The target was an N-acetyltransferase domain-containing protein.

Target sequence: MAMENGVLEDIDVTVTFLEMHVPPAYSPPVPYNRQIALLKTKDIPLHFYRYLMDRVGRKWHWVNVLRLNDEELSAGIHREDRDIRVLYLDGAPAGFFDLKPHLPEEVELAYFGMMEHATGQGIGRWFLGAAIAAAWSHGPKRVTVQTCTLDHPAALPLYQKLGFAPVAQKKEIVHPMAFAERSASVMRP

Starting minibinder sequence: MKYTAKEVTEIEKELHALGREISEIAEERGLNIYVDIDLFLGRNDDGSYYISSVEVLLLERIKR

This is the structural model for those sequences.
């Protein structure tokens, strides 16, 4: 990211849309030697969802959710069919995924990721497999995901390895969040 | 205008299906586009919903 006169510059990205039309035959192995919990949330507090979004998406410039007000965020995530699950490693939050159904046709993996401290430990592949399995448990005809050129460079290859295929793309401009803007969002009650 | 949770779910379903139908028609005609329709909502204190915007997105289809 280039800085000019102290102003954060916008970033051009390519967003790739991917689809999976059959459940994968392969399930990545469960990691050993860690205390792992994957807990489904109910009526997740807005501040906790913002915390997850910030800690998982900070490095990747996930800004859209953090720019939503309480009414907008609640409208999206406090739906009966929204399936948001939190990964805990050794008793601490380490990642999350967020499934947005469009049944009976589709389940969208709206967000998936691990916090920076939890990456690189051989858990991400299993965790994505768990998210895909959870998506298919809703009974859709297809599962979808989007990823962009600002996301973890391994994301696009990993999605494809687990059975997703690219179907469409778009160009988009990401407007980075300054620290003050990001902090103000995360600190909301 | 206020909507119930059931009403916004139905609107979302209808718009999602429309985007897919447009995309399929475009593919049949050899157009290199894919259409996605996003509904943006807010939730009022009383639990009802309002629609803040509807966005129609044109994407480039990836050829196989």
């Amino acid at each position: 990211m280039a800085m000019e006169n102290g102003v954060l510059e916008d970033i051009d990205v390519t967003v790739t849309f991917l689809e999976m039309h059959v459940p994968p035959a392969y399930s990545p192995p469960v990691p050993y030697n860690r205390q792992i919990a994957l807990l489904k949330t109910k009526d997740i507090p807005l501040h906790f969802y913002r915390y997850l979004m910030d800690r998982v998406g900070r490095k990747w410039h996930w800004v859209n959710v953090l720019r939503l007000n309480d009414e907008e965020l609640s409208a999206g995530i406090h739906r009966e069919d929204r399936d948001i699950r939190v990964l805990y490693l050794d008793g601490a939050p380490a990642g999350f995924f967020d499934l947005k159904p469009h049944l009976p046709e589709e389940v969208e993996l709206a967000y998936f990721g691990m916090m920076e401290h939890a990456t690189g430990q051989g858990i991400g592949r299993w965790f994505l497999g768990a998210a895909i399995a959870a998506a298919w448990s809703h009974g859709p005809k297809r599962v979808t995901v989007q990823t962009c050129t600002l996301d973890h460079p391994a994301a696009l290859p990993l999605y494809q390895k687990l059975g997703f295929a690219p179907v469409a793309q778009k160009k988009e401009i990401v407007h980075p969040m300054a620290f003050a803007e990001r902090s103000a969002s995360v600190m909301r009650p | 205008m206020k909507y119930t949770a059931k009403e916004v779910t139905e609107i979302e379903k209808e718009l999602h299906a429309l985007g897919r139908e447009i995309s399929e028609i475009a593919e049949e005609r050899g157009l290199n586009i894919y259409v996605d329709i996003d509904l943006f909502l807010g939730r009022n204190d009383d639990g009802s919903y309002y629609i803040s915007s509807v966005e129609v997105l044109l994407l480039e289809r990836i050829k196989r």

All structures and effects on binding were computed rather than measured, and each verdict reflects a prediction model's assessment of the interface.

## Variant 1: position 12

Glu12→Gly removed a side chain in the binder's helix that had formed a salt bridge with target Arg79. The variant ranked far worse than the starting design, the initial incumbent. It could not be placed on the target with confidence. Loss of the charge pair was a likely cause, although glycine may also have destabilized the helix.

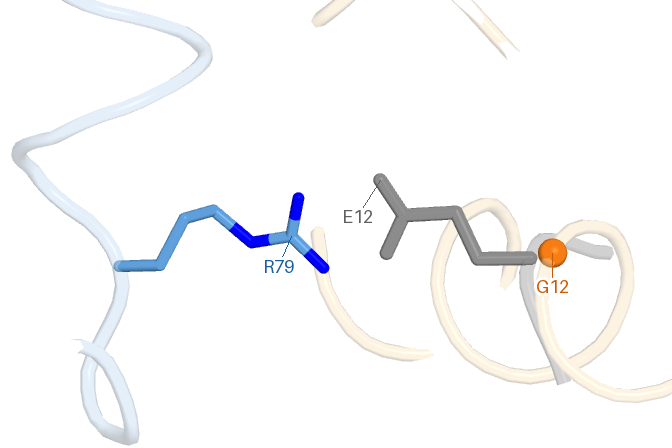
Glu12→Gly overlaid on the earlier pose near target Arg79, with the old side chain gray, the new residue orange and the target blue. Here and below, any dashes link polar atoms that lie close in one sampled model; the discussion ignores those that don't recur across predictions.

## Variant 2: positions 50 and 61

Tyr50→Phe and Arg61→Gln both altered the binder's second strand. Tyr50 had hydrogen-bonded to target Glu71, while Arg61 had only grazed target Val167 and Ala168. Together they ranked far worse than the incumbent, and no reliable complex emerged. Phenylalanine lacks the hydroxyl that probably served Glu71, but the effects of the two substitutions could not be separated.

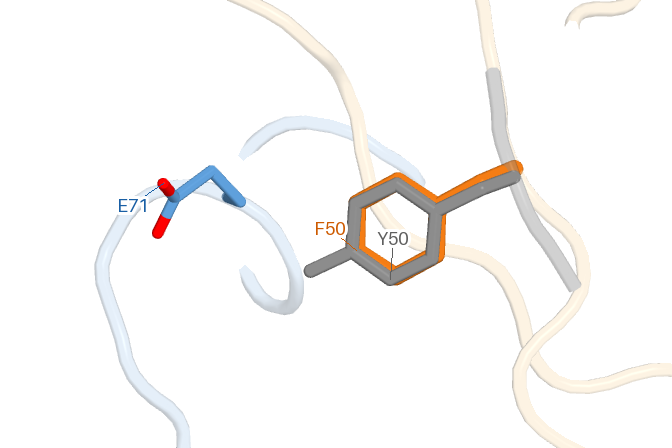
Tyr50→Phe beside target Glu71.

## Variant 3: position 61

Arg61→Trp put a bulky aromatic group where arginine had brushed target Val167 and Ala168. This design ranked worse. Tryptophan made the same marginal contacts, and elsewhere binder Tyr34 lost its hydrogen bond to target Glu19. The local contacts did not explain the decline.

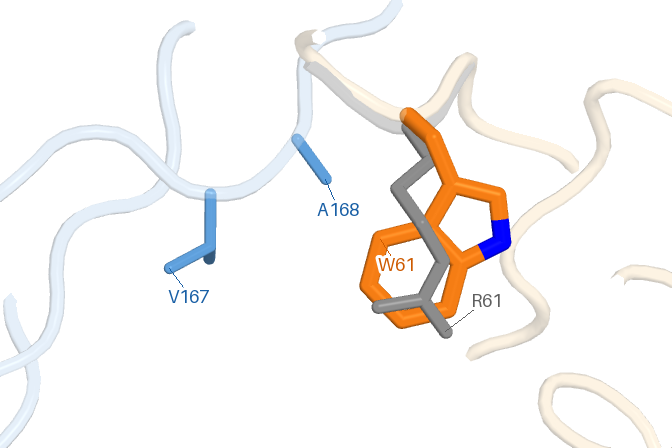
Arg61→Trp with target Val167 and Ala168.

## Variant 4: position 59

Leu59→Ala shortened a second-strand side chain that had rested against target Phe17, Ala168, Gln169 and Lys170. The variant ranked better and became the incumbent. Alanine still touched Phe17 and Lys170, and binder Tyr34 now reached Phe17 too. Leucine may have crowded this patch, with the smaller residue allowing the aromatic rings to meet.

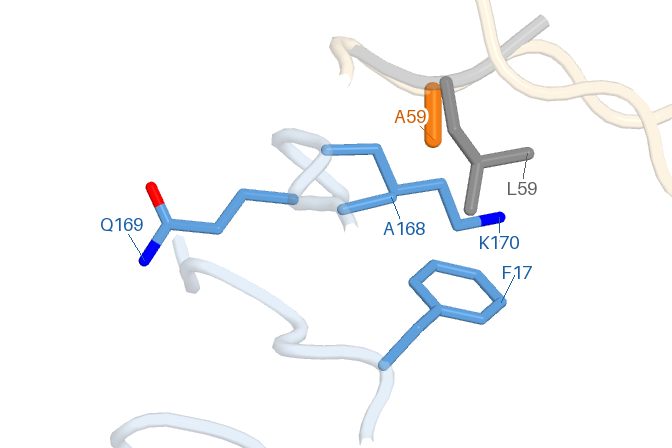
Leu59→Ala among target Phe17, Ala168, Gln169 and Lys170.

## Variant 5: positions 12 and 41

Glu12→Lys reversed the charge that had paired with target Arg79. It came with Leu41→Lys in the first strand, where leucine had lightly touched target Glu72, Ala75 and Arg79. The pair ranked far worse and gave no dependable binding geometry. Repulsion from Arg79 was plausible for either lysine, and neither was tested alone.

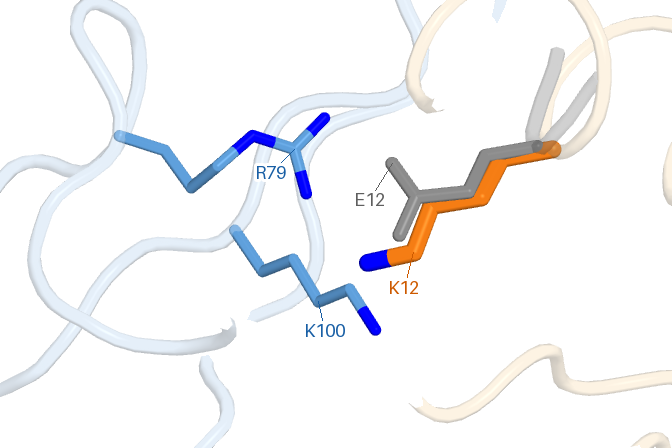
Glu12→Lys superimposed on the earlier pose, with target Arg79 and Lys100.

## Variant 6: position 49

Tyr49→Trp enlarged a second-strand ring that had lain against target Ala75 and Arg79. The result ranked far worse than the incumbent. Tryptophan kept those contacts, but binder Arg20 lost a salt bridge to target Glu106. The larger ring may have shifted the binder enough to disturb another part of the interface.

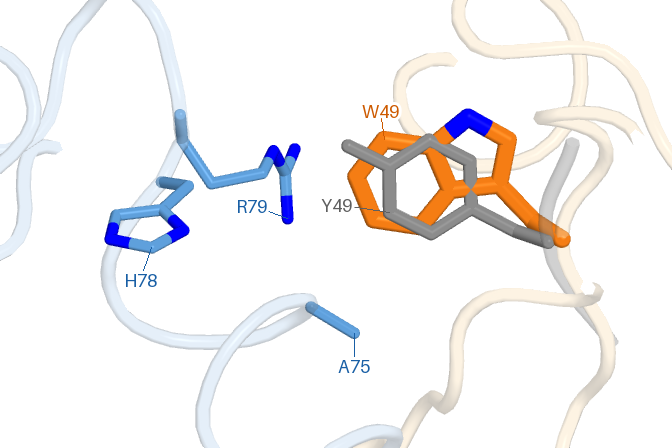
Tyr49→Trp near target Ala75, His78 and Arg79.

## Variant 7: position 9

Thr9→Asp introduced a negative charge at a helix position that had hydrogen-bonded to target Arg79. The ranking was essentially unchanged, so the incumbent stayed. Aspartate formed a salt bridge with Arg79, while binder Ala59 lost contact with target Lys170. Since binder Glu12 already paired with that arginine, another acid may have had little to add.

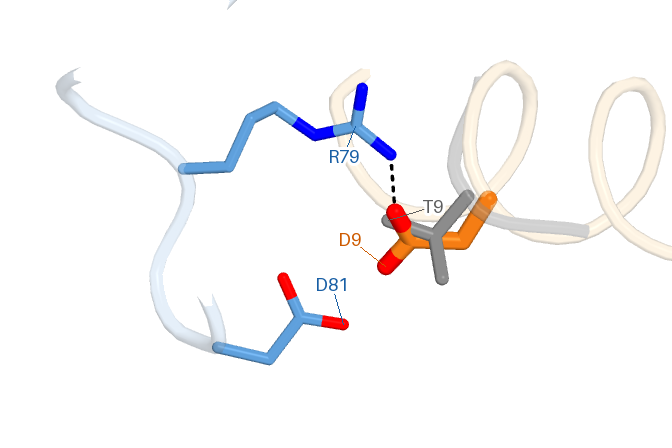
Thr9→Asp with target Arg79 and Asp81.

## Variant 8: positions 12 and 60

Glu12→Ala was combined with Glu60→Arg. Glu12 had bridged to target Arg79, and Glu60, in the second strand, had shared a backbone hydrogen bond with target Gln169. This combination ranked far worse, and its position on the target was uncertain. Losing the acid at position 12 fitted the earlier results, but the charge reversal at position 60 could also have contributed.

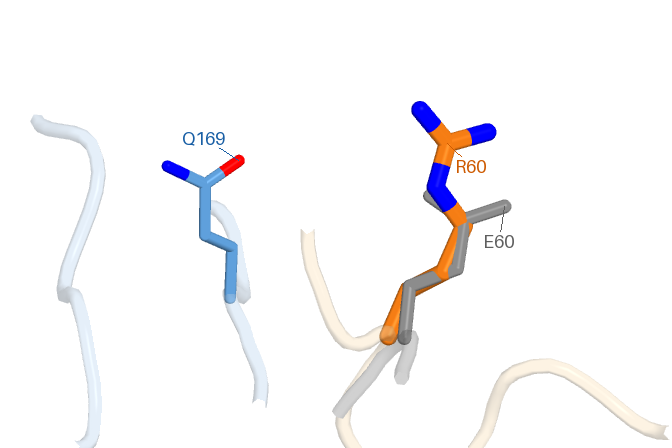
Glu60→Arg laid over the earlier pose beside target Gln169.

## Variant 9: position 60

Glu60→Ile changed only the residue whose backbone had bonded to target Gln169. It ranked far worse, with no trustworthy placement of the binder. Isoleucine can make the same backbone bond, so that contact did not account for the result. Glutamate's charge or polarity may have mattered indirectly.

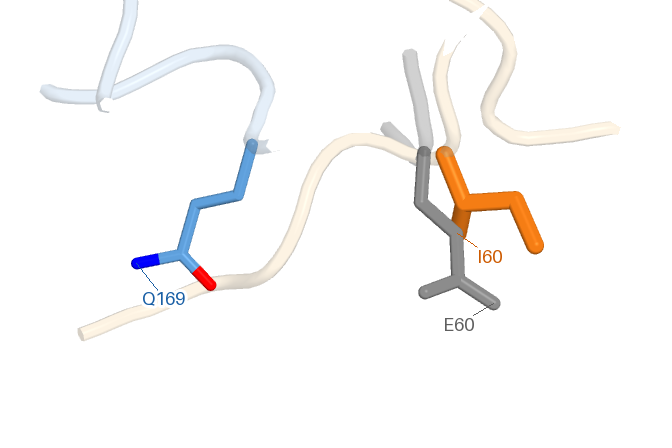
Glu60→Ile overlaid on the earlier pose, with target Gln169.

## Variant 10: positions 9 and 62

Thr9→Asp returned, now with Ile62→Arg. Thr9 had hydrogen-bonded to target Arg79. Ile62, in a binder loop, had lain along target Pro166, Val167, Ala168 and Gln169, with a backbone hydrogen bond to Val167. Against the incumbent, the variant ranked far worse.

Asp9 again paired with Arg79, and Arg62 retained isoleucine's contacts. Because Thr9→Asp alone had been neutral, Ile62→Arg was the likely cause. A flexible, charged side chain probably suited this largely nonpolar patch less well than a compact hydrophobic one.

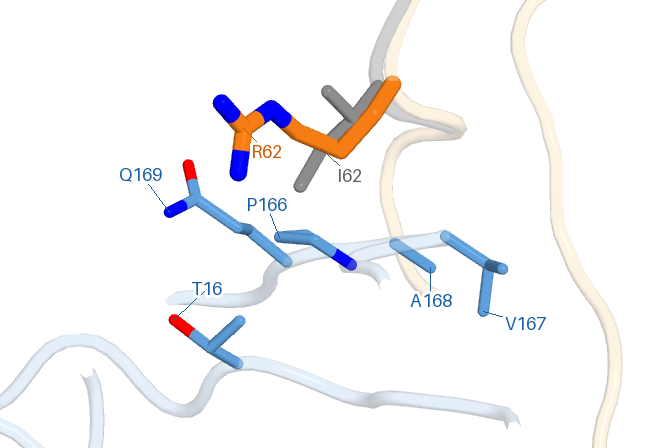
Ile62→Arg with target Thr16 and the stretch from Pro166 to Gln169.

## Variant 11: position 20

Arg20→Lys preserved a positive charge on the binder's helix. Arginine had formed salt bridges with target Glu19 and Glu106 and leaned against target Arg142 despite their like charges. Lysine ranked worse. It lost the bridges and the packing but remained near Arg142. Arginine's longer reach and flat guanidinium group probably allowed interactions that offset the repulsion.

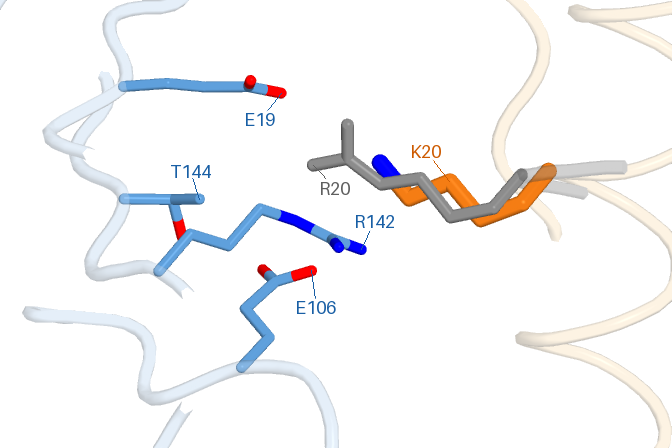
Arg20→Lys among target Glu19, Glu106, Arg142 and Thr144.

## Variant 12: positions 34 and 52

Tyr34→Phe in the first strand was paired with Ser52→Lys in the second. Tyr34 had packed against target Phe17 and Ala168, whereas Ser52 had no consistent target contact. The design ranked better, and both substitutions joined Ala59 in the new incumbent.

Phe34 preserved the ring contacts, and Lys52 lay against target Glu72 and formed a salt bridge with it. The added charge pair could have helped, as could a less polar ring on a hydrophobic patch. No variant isolated either effect.

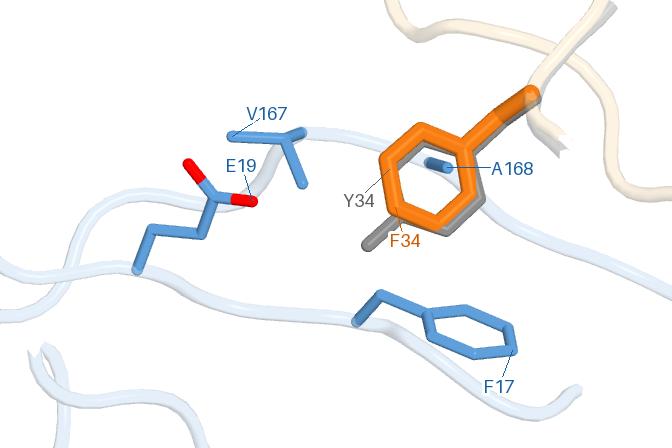
Tyr34→Phe with target Phe17, Glu19, Val167 and Ala168.

## Variant 13: position 36

Asp36→Lys reversed the charge of a first-strand residue that had scarcely reached target Gln146. Ranking better, this variant replaced the incumbent. Lys36 formed a salt bridge with target Glu108, suggesting that a long, positive side chain suited this acidic neighbor better than a short, negative one.

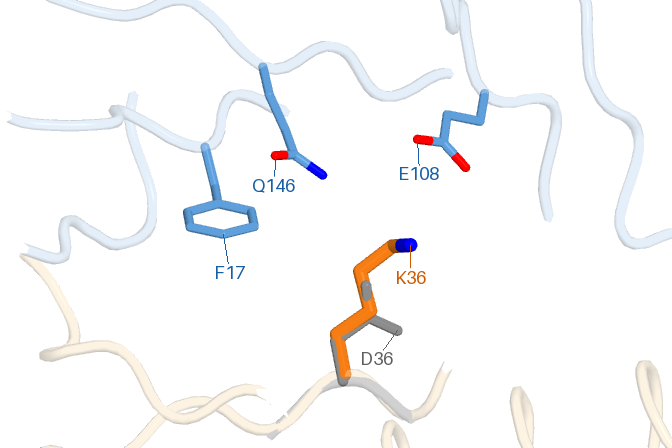
Asp36→Lys near target Phe17, Glu108 and Gln146.

## Variant 14: position 8

Val8→Ile slightly enlarged a helix residue at the fringe of target Arg79. It ranked about level with the incumbent and was not kept. The contact stayed marginal, so the extra carbon apparently found little to pack against.

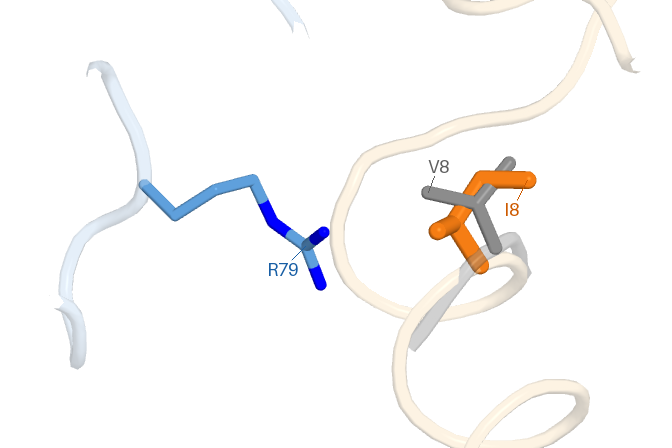
Val8→Ile beside target Arg79.

## Variant 15: position 64

Arg64→His changed the binder's C-terminal residue, which had skimmed target Pro166 and Val167. The ranking hardly moved, and arginine was retained. Histidine hydrogen-bonded to the backbone of Pro166, but a bond at a potentially mobile chain end may have been worth little.

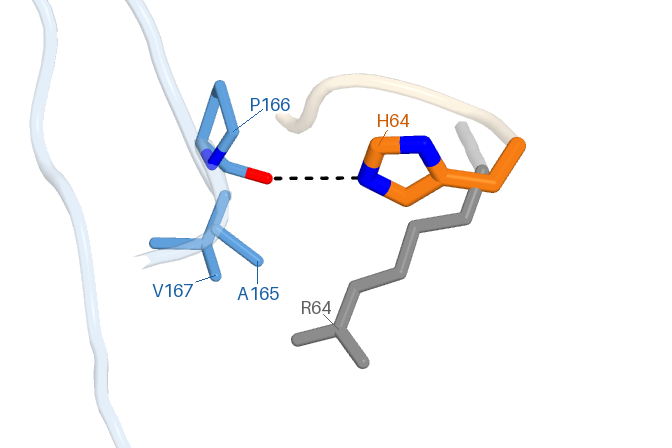
Arg64→His with target Ala165, Pro166 and Val167.

## Variant 16: position 5

Ala5→Gly removed a helix methyl group that had made only glancing contact with target Arg79. The variant ranked about the same, leaving the incumbent in place. Glycine remained just within reach of Arg79, consistent with a peripheral position.

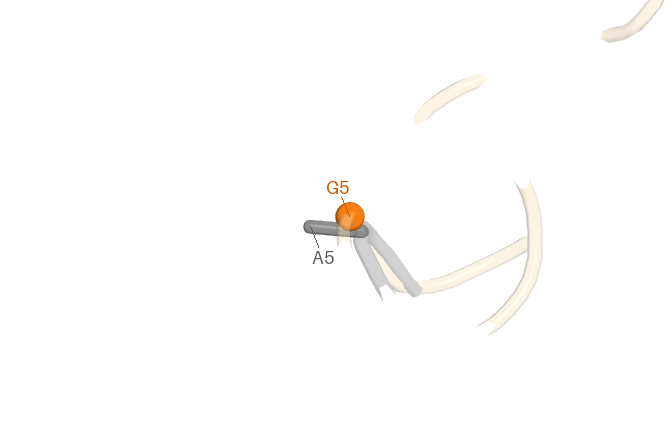
Ala5→Gly, with no target residue near enough to be drawn.

## Variant 17: positions 36 and 41

Lys36→Arg and Leu41→Met were made together in the first strand. Lys36 had paired with target Glu108, and Leu41 had grazed target Glu71, Glu72, Ala75 and Arg79. The pair ranked on a par with the incumbent and was not carried forward. Arg36 kept the salt bridge but sat near the positive charge of target Lys100, while Met41 made the same faint contacts. Preserving the charge pair probably explained the similar result.

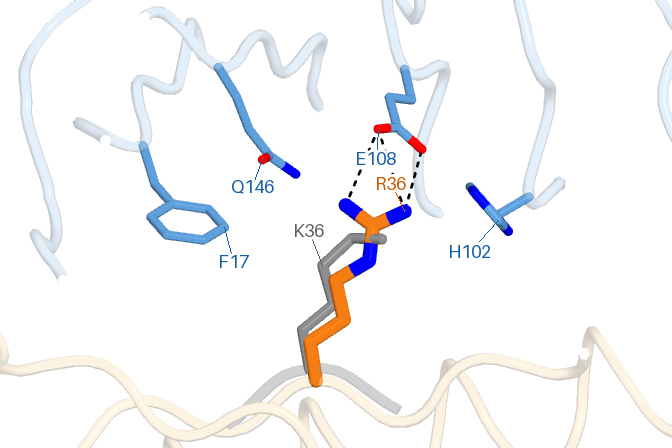
Lys36→Arg among target Phe17, His102, Glu108 and Gln146.

## The resulting design

Variant 13 was the overall best, carrying Tyr34→Phe, Asp36→Lys, Ser52→Lys and Leu59→Ala. It ranked far better than the start, and its interface was predicted with confidence.

Final sequence: MKYTAKEVTEIEKELHALGREISEIAEERGLNIFVKIDLFLGRNDDGSYYIKSVEVLLAERIKR

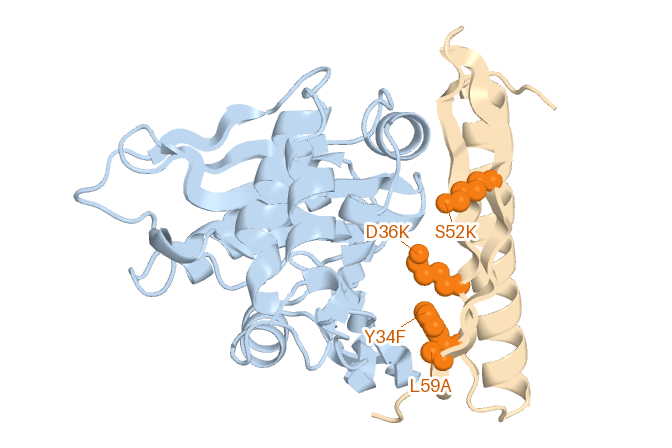
The whole final complex, with the target pale blue, the binder pale orange and the side chains that differ from the start as orange spheres.

## What the predictions favored

On the binder's helix, the predictions favored glutamate at position 12 for target Arg79 and arginine at position 20 for the acidic patch around target Glu19. On the strands, they favored a positive side chain at position 36 for target Glu108, a small one at position 59 beside target Phe17, and tyrosine at position 49 against target Ala75 and Arg79. Phe34 and Lys52 were favored as a pair, meeting target Phe17 and Glu72 respectively. Glu60 and hydrophobic Ile62 were best retained where the binder's backbone bonded to target Gln169 and Val167.

Binder His16, Arg43 and Tyr50 also held modelled contacts, the first with target His102 and Glu106 and the others around target Glu71, but none was varied alone. Modest changes at binder positions 5, 8, 9 and 64 made little difference.

For predicted binding, the changes to avoid were removing the glutamate at binder position 12 or 60, exchanging Arg20 for lysine, placing tryptophan at position 49 or 61, and probably putting arginine at position 62.